The starting design is a nanobody directed at a zinc finger CGNR domain-containing protein. All structures and outcomes here are computed, and none comes from an assay.

Target sequence: MVTPMRGPPHSIPSGMPDPRPHLGEPLALDLLNTRWNSDGPQDLLTDTTGLDIWLTSAGLAGRATADEATRAAVLAARDAIHDVVRTDDPRARAALNAVLAHGRIRRTLTESGPAAEPEVADPAWLPAWLAAANLLDLLAAAPDRIRQCAHEECVLFFYDTSKNGTRRWHSMATCGNRAKAARHYAKKS

Starting binder: QVQLVESGGGLVQAGGSLRLSCGASGTISYINVMGWYRQASGKQRELVASITVQRVTEYADSVKGRFTISRDNAKNTVYLQMNSLKPEDTAVYYCKAKETDGWWAYHYWGQGTQVTVSS

Folding the sequences together gives this model.
């Protein structure tokens, strides 16, 4: 159930804290982590207030407007990214490519050297495009390090930057230690 | 709905080997983790080994070096190669799978397969 916004958008308090349990992942995975479970399903992107929080946390607040057009584009990217990281289905690739089609990279040579700049004509698609492009960067660098937390009740994603590439949990202090403590006892259904 | 079916259990002499298999079928979304648990008579069920879709593994201390877990993602099938078996490995072995969607983790168990190691 989506709670309607009260009053005009300008009445929303600036700088509301981000309620998510895990921050700091690359943009594509940070976008996936706008959904989590805490006494039931949580979705930061249910409305434009939550979108504003996400854009601020992602460093995009000055580059995008938290409106319904932007929310719809970001949701499309979230779904496409989610499907790509979970499947090898051509439809998942097509959905991601549909998001990527909203922009391009312009390459230039500046006084300080080579530069590459995103060009996204429809500004509603800029955050969505950036998240989808970030996924391509992760896939090009180390696709096997894009992981979902192995803790039994966790759905969060992380990029494994550990030296040995053997992380199973998004946080050892929370999910890792709980998993070790629980493995002597099978969970009931 | 996911169903898990184990196979490969049986009676084996100490020092011998067995290979367990567990296939997942039904309506499958994304099986993030597959693994093996065991329950000896009169004891609580304990983790033996688990493996993620990226093949990151975890083993109980009692089986490290003797057991190897592996996974065929295309078939949604997990295997447990059990070498150097000891009588203390005697138990019912259960397959477990963690399936996820966007918010939920769902857990499925097989019906179990008996492994008996005679001295």
């Amino acid at each position: 159930m989506v709670t309607p916004m009260r009053g005009p958008p300008h009445s929303i308090p600036s700088g509301m804290p981000d309620p998510r349990p895990h921050l700091g992942e690359p943009l594509a995975l940070d976008l996936l982590n706008t959904r989590w479970n805490s006494d039931g399903p949580q979705d930061l992107l249910t409305d434009t207030t939550g979108l504003d929080i996400w854009l601020t946390s992602a460093g995009l607040a000055g580059r995008a407007t938290a409106d319904e057009a932007t929310r719809a584009a970001v949701l499309a990217a979230r779904d496409a990214i989610h499907d790509v990281v979970r499947t090898d289905d051509p439809r998942a690739r097509a959905a991601l490519n549909a998001v990527l089609a909203h922009g391009r990279i312009r390459r230039t040579l500046t006084e300080s050297g080579p530069a590459a700049e995103p060009e996204v004509a429809d500004p509603a698609w800029l955050p969505a495009w950036l998240a989808a492009a970030n996924l391509l960067d992760l896939l090009a660098a180390a696709p096997d390090r894009i992981r979902q937390c192995a803790h039994e009740e966790c759905v969060l994603f992380f990029y494994d930057t550990s030296k040995n590439g053997t992380r199973r949990w998004h946080s050892m202090a929370t999910c890792g230690n709980r998993a070790k403590a629980a493995r002597h006892y099978a969970k009931k259904s | 709905q996911v169903q898990l079916v184990e196979s490969g259990g049986g009676l084996v002499q100490a020092g011998g080997s067995l290979r367990l298999s567990c296939g997942a079928s039904g309506t499958i979304s994304y099986i993030n983790v597959m693994g093996w648990y065991r329950q000896a008579s009169g004891k609580q069920r304990e983790l033996v080994a688990s493996i993620t879709v990226q093949r990151v593994t975890e083993y109980a201390d009692s089986v490290k070096g003797r057991f190897t877990i592996s996974r065929d993602n295309a078939k949604n099938t997990v295997y447990l190669q059990m070498n150097s078996l000891k009588p203390e490995d005697t138990a019912v072995y259960y397959c477990k799978a963690k399936e996820t969607d966007g918010w939920w983790a769902y857990h499925y168990w097989g019906q179990g397969t008996q492994v008996t190691v005679s001295s």

Residues are numbered sequentially along each chain, not by an antibody scheme. The binder's CDR1 loop rests against target R86 and Q148 to A150, while CDR2 gathers around target R168. In CDR3, K96 and K98 meet the target loop around E152, and W103 and W104 lie against target P41. This design is the first running best, and each trial modifies, and is compared with, the running best of the moment.

## Trial 1

What is the expected binding outcome of S29->G?

Prediction: Probably unchanged binding. Glycine gives up this CDR1 serine's hydrogen bond to target R86, which suggests that the bond contributes little. The running best keeps serine.

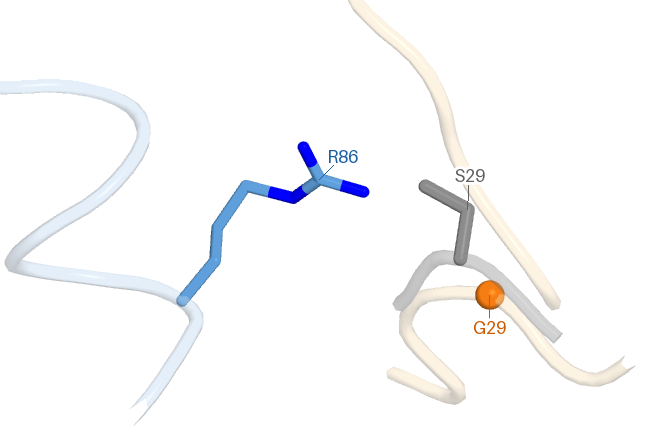
S29->G beside target R86, with the old side chain in gray, the new in orange and target residues in blue. These views use one predicted model apiece and draw its polar contacts as dashes; the discussion ignores those that don't recur across predictions.

## Trial 2

How does V56->I affect complex formation?

Prediction: Complex formation should be favoured. This CDR2 position keeps its contacts with target T166 and R168, including a backbone hydrogen bond to the latter, and now also reaches target R147. The extra carbon probably fills space between them. The variant becomes the running best.

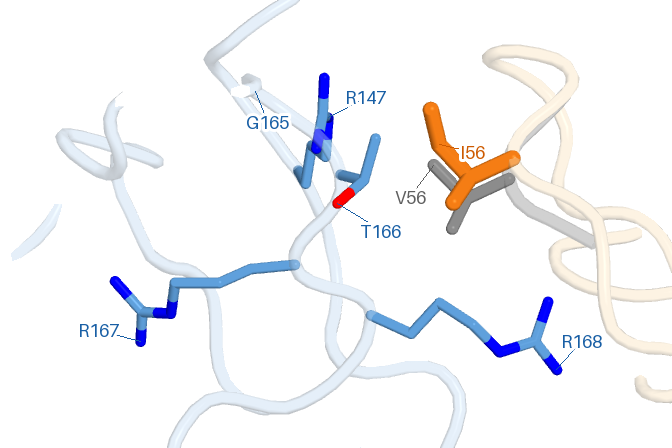
V56->I among target R147, T166 and R168.

## Trial 3

Could you say whether K96->P is favourable for binding?

Prediction: No, likely unfavourable. The salt bridge from the base of CDR3 to target E152 disappears, and the binder sits differently. Proline may also distort the backbone, so charge need not be the whole explanation. Lysine stays.

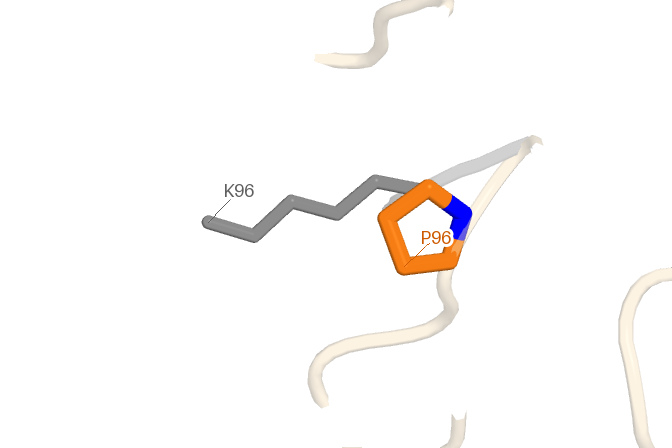
K96->P, with the old binder laid onto the new pose and no target residue near enough to draw.

## Trial 4

What happens to affinity when K98->L is introduced?

Prediction: Modelled affinity falls sharply, and no reliable binding arrangement emerges. The CDR3 lysine donates hydrogen bonds to the backbone of target C149, H151 and C154. Leucine's side chain cannot do this, so an anchor is probably lost. Lysine is retained.

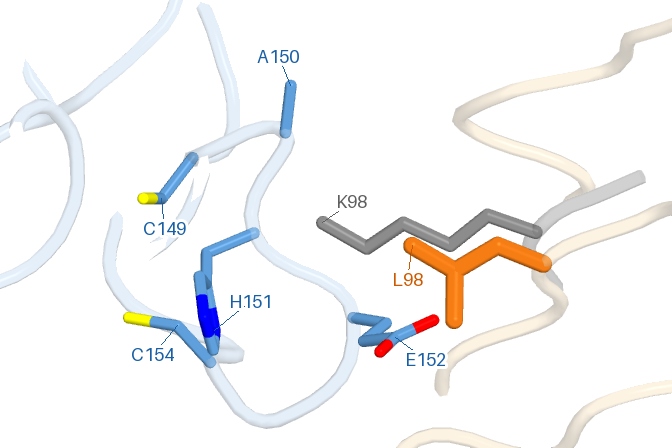
K98->L beside target C149, H151, E152 and C154.

## Trial 5

What binding outcome would you expect from I56->Y?

Prediction: Probably much diminished binding, with the binder's placement left uncertain. Valine and isoleucine both fit against target T166 and R168, but an aromatic ring may be too bulky there. Isoleucine stays.

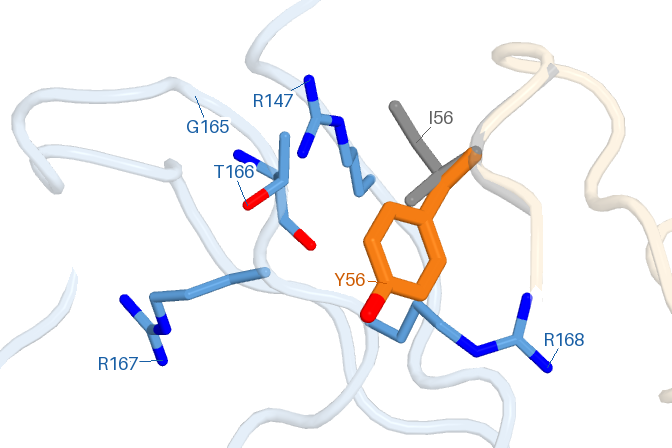
I56->Y laid onto the earlier pose, near target R147, T166 and R168.

## Trial 6

How do T52->E and H107->Y together affect complex formation?

Prediction: It is expected to be strongly disfavoured, and no convincing complex appears. In the running best, T52 in CDR2 leans on target R168, and H107 in CDR3 hydrogen-bonds to target E153 and the backbone of target E152. Either larger replacement could crowd these contacts, but their effects cannot be separated. Neither is kept.

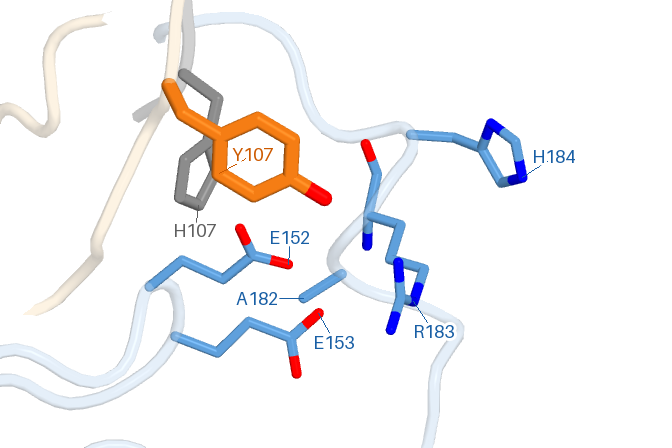
H107->Y near target E152, E153 and R183.

## Trial 7

Is Y30->V a favourable change for binding?

Prediction: No, probably unfavourable. The CDR1 ring lying against target R86 gives way to a hydrogen bond between their backbones, and binder S29 loses its bond to that arginine. Valine may offer too little surface to replace the ring. Tyrosine stays.

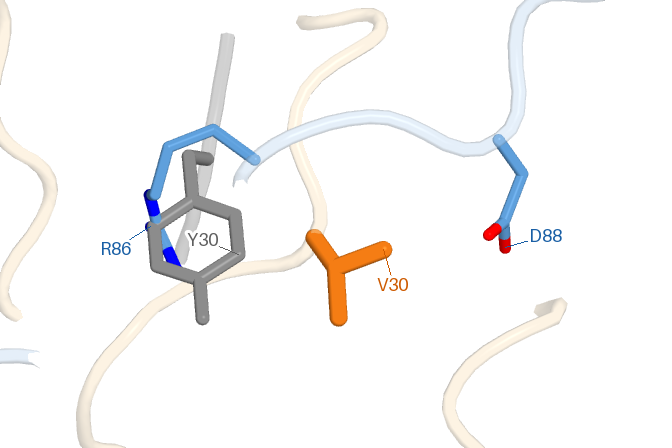
Y30->V near target R86 and D88, with the old binder laid onto the new pose.

## Trial 8

What happens to affinity with Y30->H?

Prediction: Computed affinity falls steeply. Histidine still rests on target R86, although binder A105 loses touch with target E153. These contacts do not explain so large a drop, but a ring alone is apparently not enough. Tyrosine again stays.

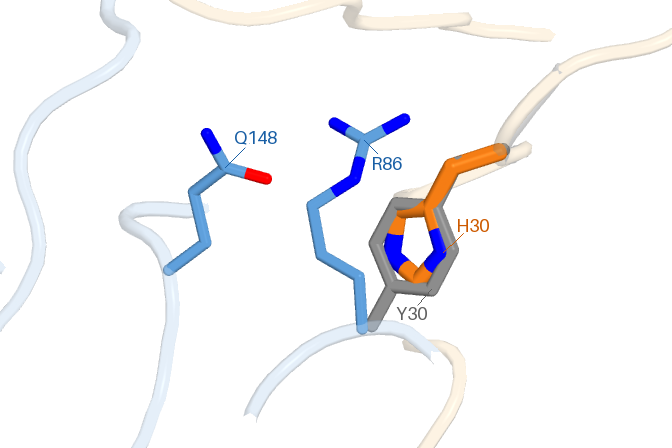
Y30->H near target R86 and Q148, with the old binder laid onto the new pose.

## Trial 9

What is the expected outcome of N32->G with W103->V?

Prediction: Probably greatly diminished binding, with no dependable pose. Binder N32 ordinarily hydrogen-bonds to the backbone of target C149, while binder W103 spreads across target R35 and P41 to D43. Shrinking both plausibly removes support from CDR1 and CDR3 at once, though neither can be blamed alone. Both are discarded.

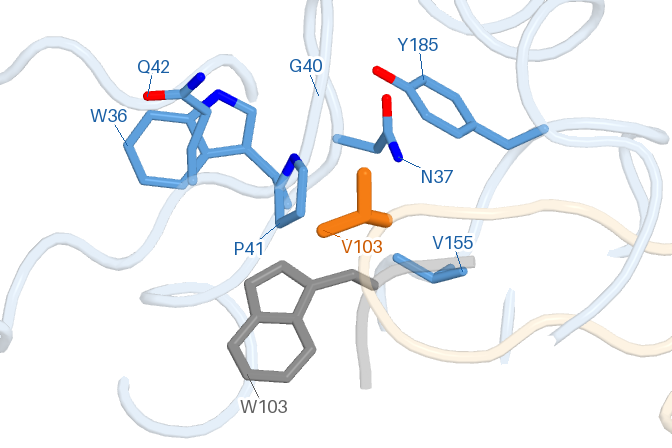
W103->V laid onto the earlier pose, near target N37, P41 and Q42.

## Trial 10

What does W104->Y do to complex formation?

Prediction: It should be favoured. Tryptophan at this CDR3 position touches target N37, G40 and P41, whereas tyrosine keeps only the proline. The smaller ring may sit there more comfortably, though the contacts alone do not explain the gain. This is the new running best.

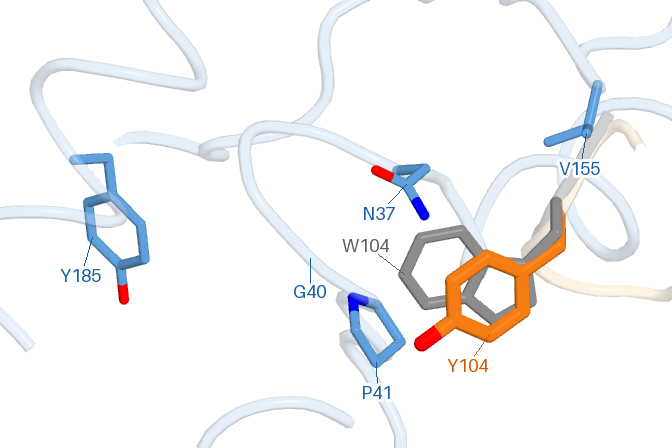
W104->Y beside target N37, G40 and P41.

## Trial 11

Could you say whether G102->K with Y106->T is favourable for binding?

Prediction: Yes, likely favourable. Where glycine only grazes the target, lysine lies along target R35 despite their like charges, and binder D101 gains a salt bridge to target R86. Binder position 106 makes no lasting contact before or after. CDR3 may settle differently, but neither substitution can take sole credit. Both join the running best.

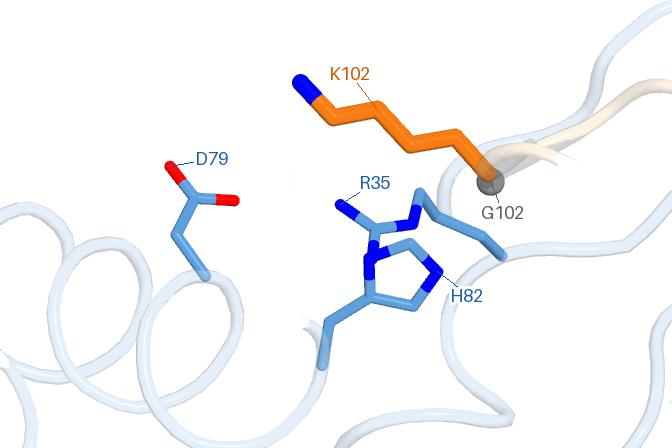
G102->K near target R35, D79 and H82.

## Trial 12

What happens to affinity when Y30->R and I51->P are introduced?

Prediction: Modelled affinity falls sharply. Arginine adds a salt bridge to target D88 and hydrogen bonds to nearby backbone, but the binder shifts and its N32 loses hold of target Q148 and C149. Binder position 51 hardly meets the target either way, yet proline could disturb the strand supporting CDR2. New contacts need not repay lost ones, and the pair is dropped.

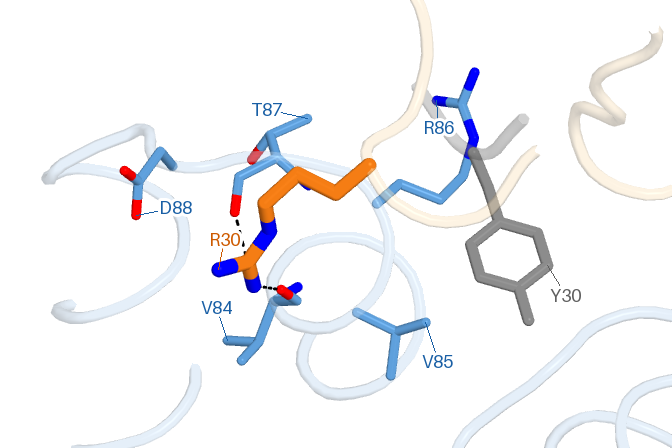
Y30->R near target R86, T87 and D88, with the old binder laid onto the new pose.

## Trial 13

What outcome would you expect from N32->Q with K96->I?

Prediction: Probably much diminished binding. The longer glutamine bonds to the target backbone at Q148 instead of C149, and isoleucine forfeits the salt bridge to target E152. That loss echoes trial 3, although both substitutions may contribute here. Neither is kept.

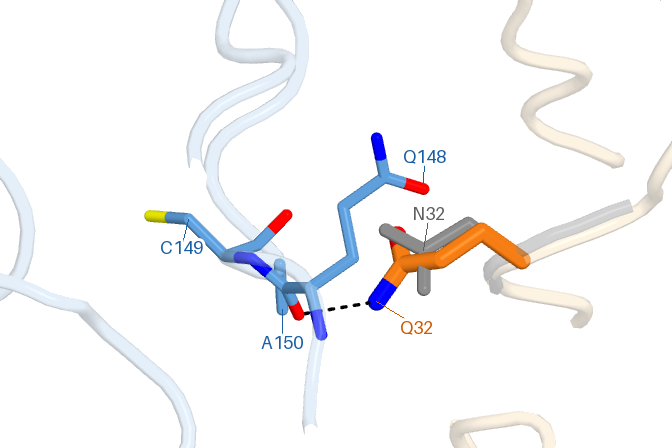
N32->Q beside target Q148, C149 and A150, with the old binder laid onto the new pose.

## Trial 14

How do S29->K and S50->T affect complex formation?

Prediction: It should be largely unaffected. Threonine preserves the hydroxyl group and the CDR2 hydrogen bond to target R168. Lysine loses the bond to target R86, which again looks dispensable. The running best is unchanged.

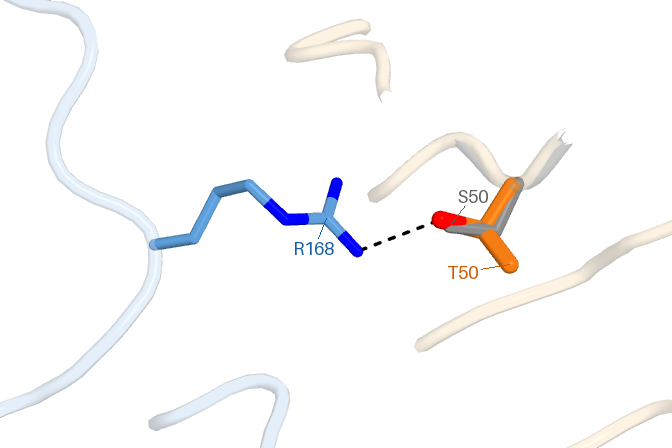
S50->T beside target R168, with the old binder laid onto the new pose.

## Trial 15

Is I56->V with Y104->W favourable for binding?

Prediction: No, probably unfavourable. Valine no longer reaches target R147, while tryptophan touches target R6 as well as P41. Restoring these starting residues undoes two separately helpful steps, in agreement with trials 2 and 10. Binder I56 and Y104 stay.

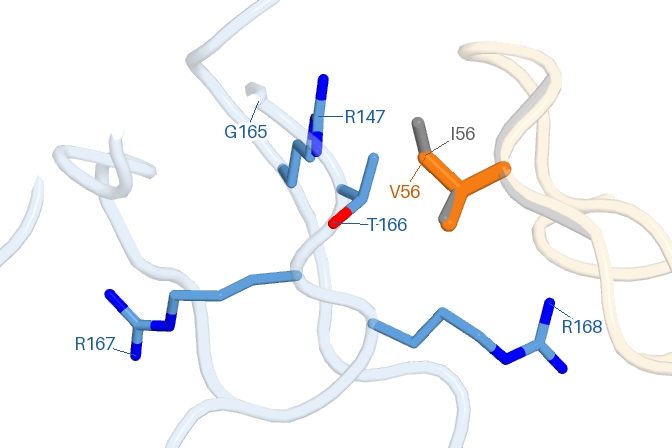
I56->V among target R147, T166 and R168, with the old binder laid onto the new pose.

## Trial 16

What happens to affinity with Y104->D?

Prediction: Computed affinity falls. Aspartate trades ring contact with target P41 for a hydrogen bond to target N37, and binder D101 loses its salt bridge to target R86. The proline's nonpolar face probably suits a ring better than a charge. Tyrosine is retained.

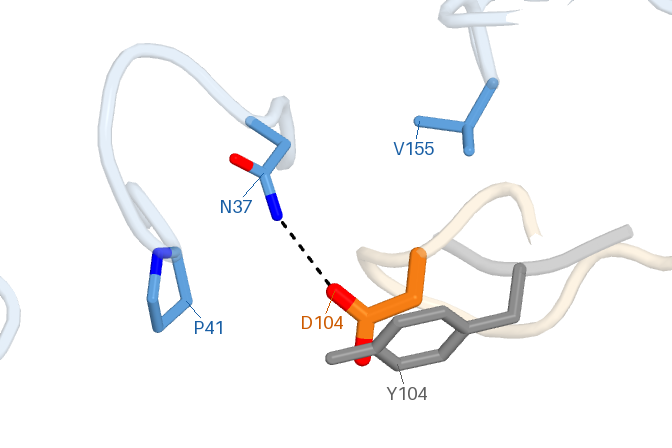
Y104->D near target N37, P41 and V155.

## Trial 17

What is the expected binding outcome of I51->T with H107->N?

Prediction: Probably improved binding. Asparagine keeps histidine's contact with target E152 and the hydrogen bond to its backbone. Binder position 51 still only brushes target R168, and binder T52 loses contact with that arginine. The contacts reveal neither the reason for the gain nor which substitution supplies it. Both are carried forward.

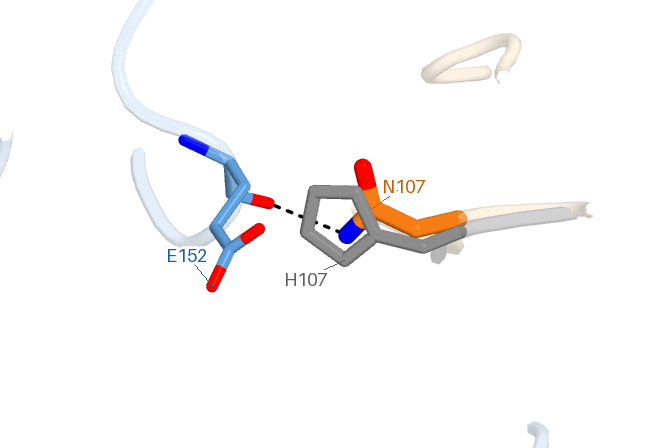
H107->N beside target E152.

## The resulting design

The overall best carries I51->T, V56->I, G102->K, W104->Y, Y106->T and H107->N. It is predicted to bind far better than the start, with a confidently modelled interface.

Final binder: QVQLVESGGGLVQAGGSLRLSCGASGTISYINVMGWYRQASGKQRELVASTTVQRITEYADSVKGRFTISRDNAKNTVYLQMNSLKPEDTAVYYCKAKETDKWYATNYWGQGTQVTVSS

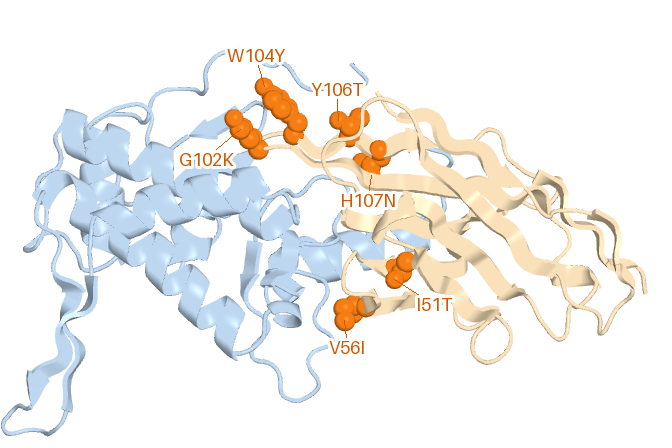
The final complex, with the target pale blue, the binder pale orange and side chains that differ from the start as orange spheres.

The predictions favour lysines at binder positions 96 and 98, one pairing with target E152 and the other bonding to the surrounding backbone. In CDR2 they favour medium-sized, branched isoleucine at 56, with a small hydroxyl residue at 50 and the unvaried E58 also holding target R168. Tyrosine is the preferred residue among those tried at binder 30, against target R86, and at binder 104, against target P41. Binder N32 and W103 look worth preserving, and K102 with T106 and T51 with N107 worth adopting, though all this evidence comes from paired substitutions.

Binder position 29 appears tolerant. Elsewhere, the predictions argue against removing either anchoring lysine, putting a bulky ring at 56, placing aspartate at 104, or, more tentatively, introducing proline at the base of a binding loop.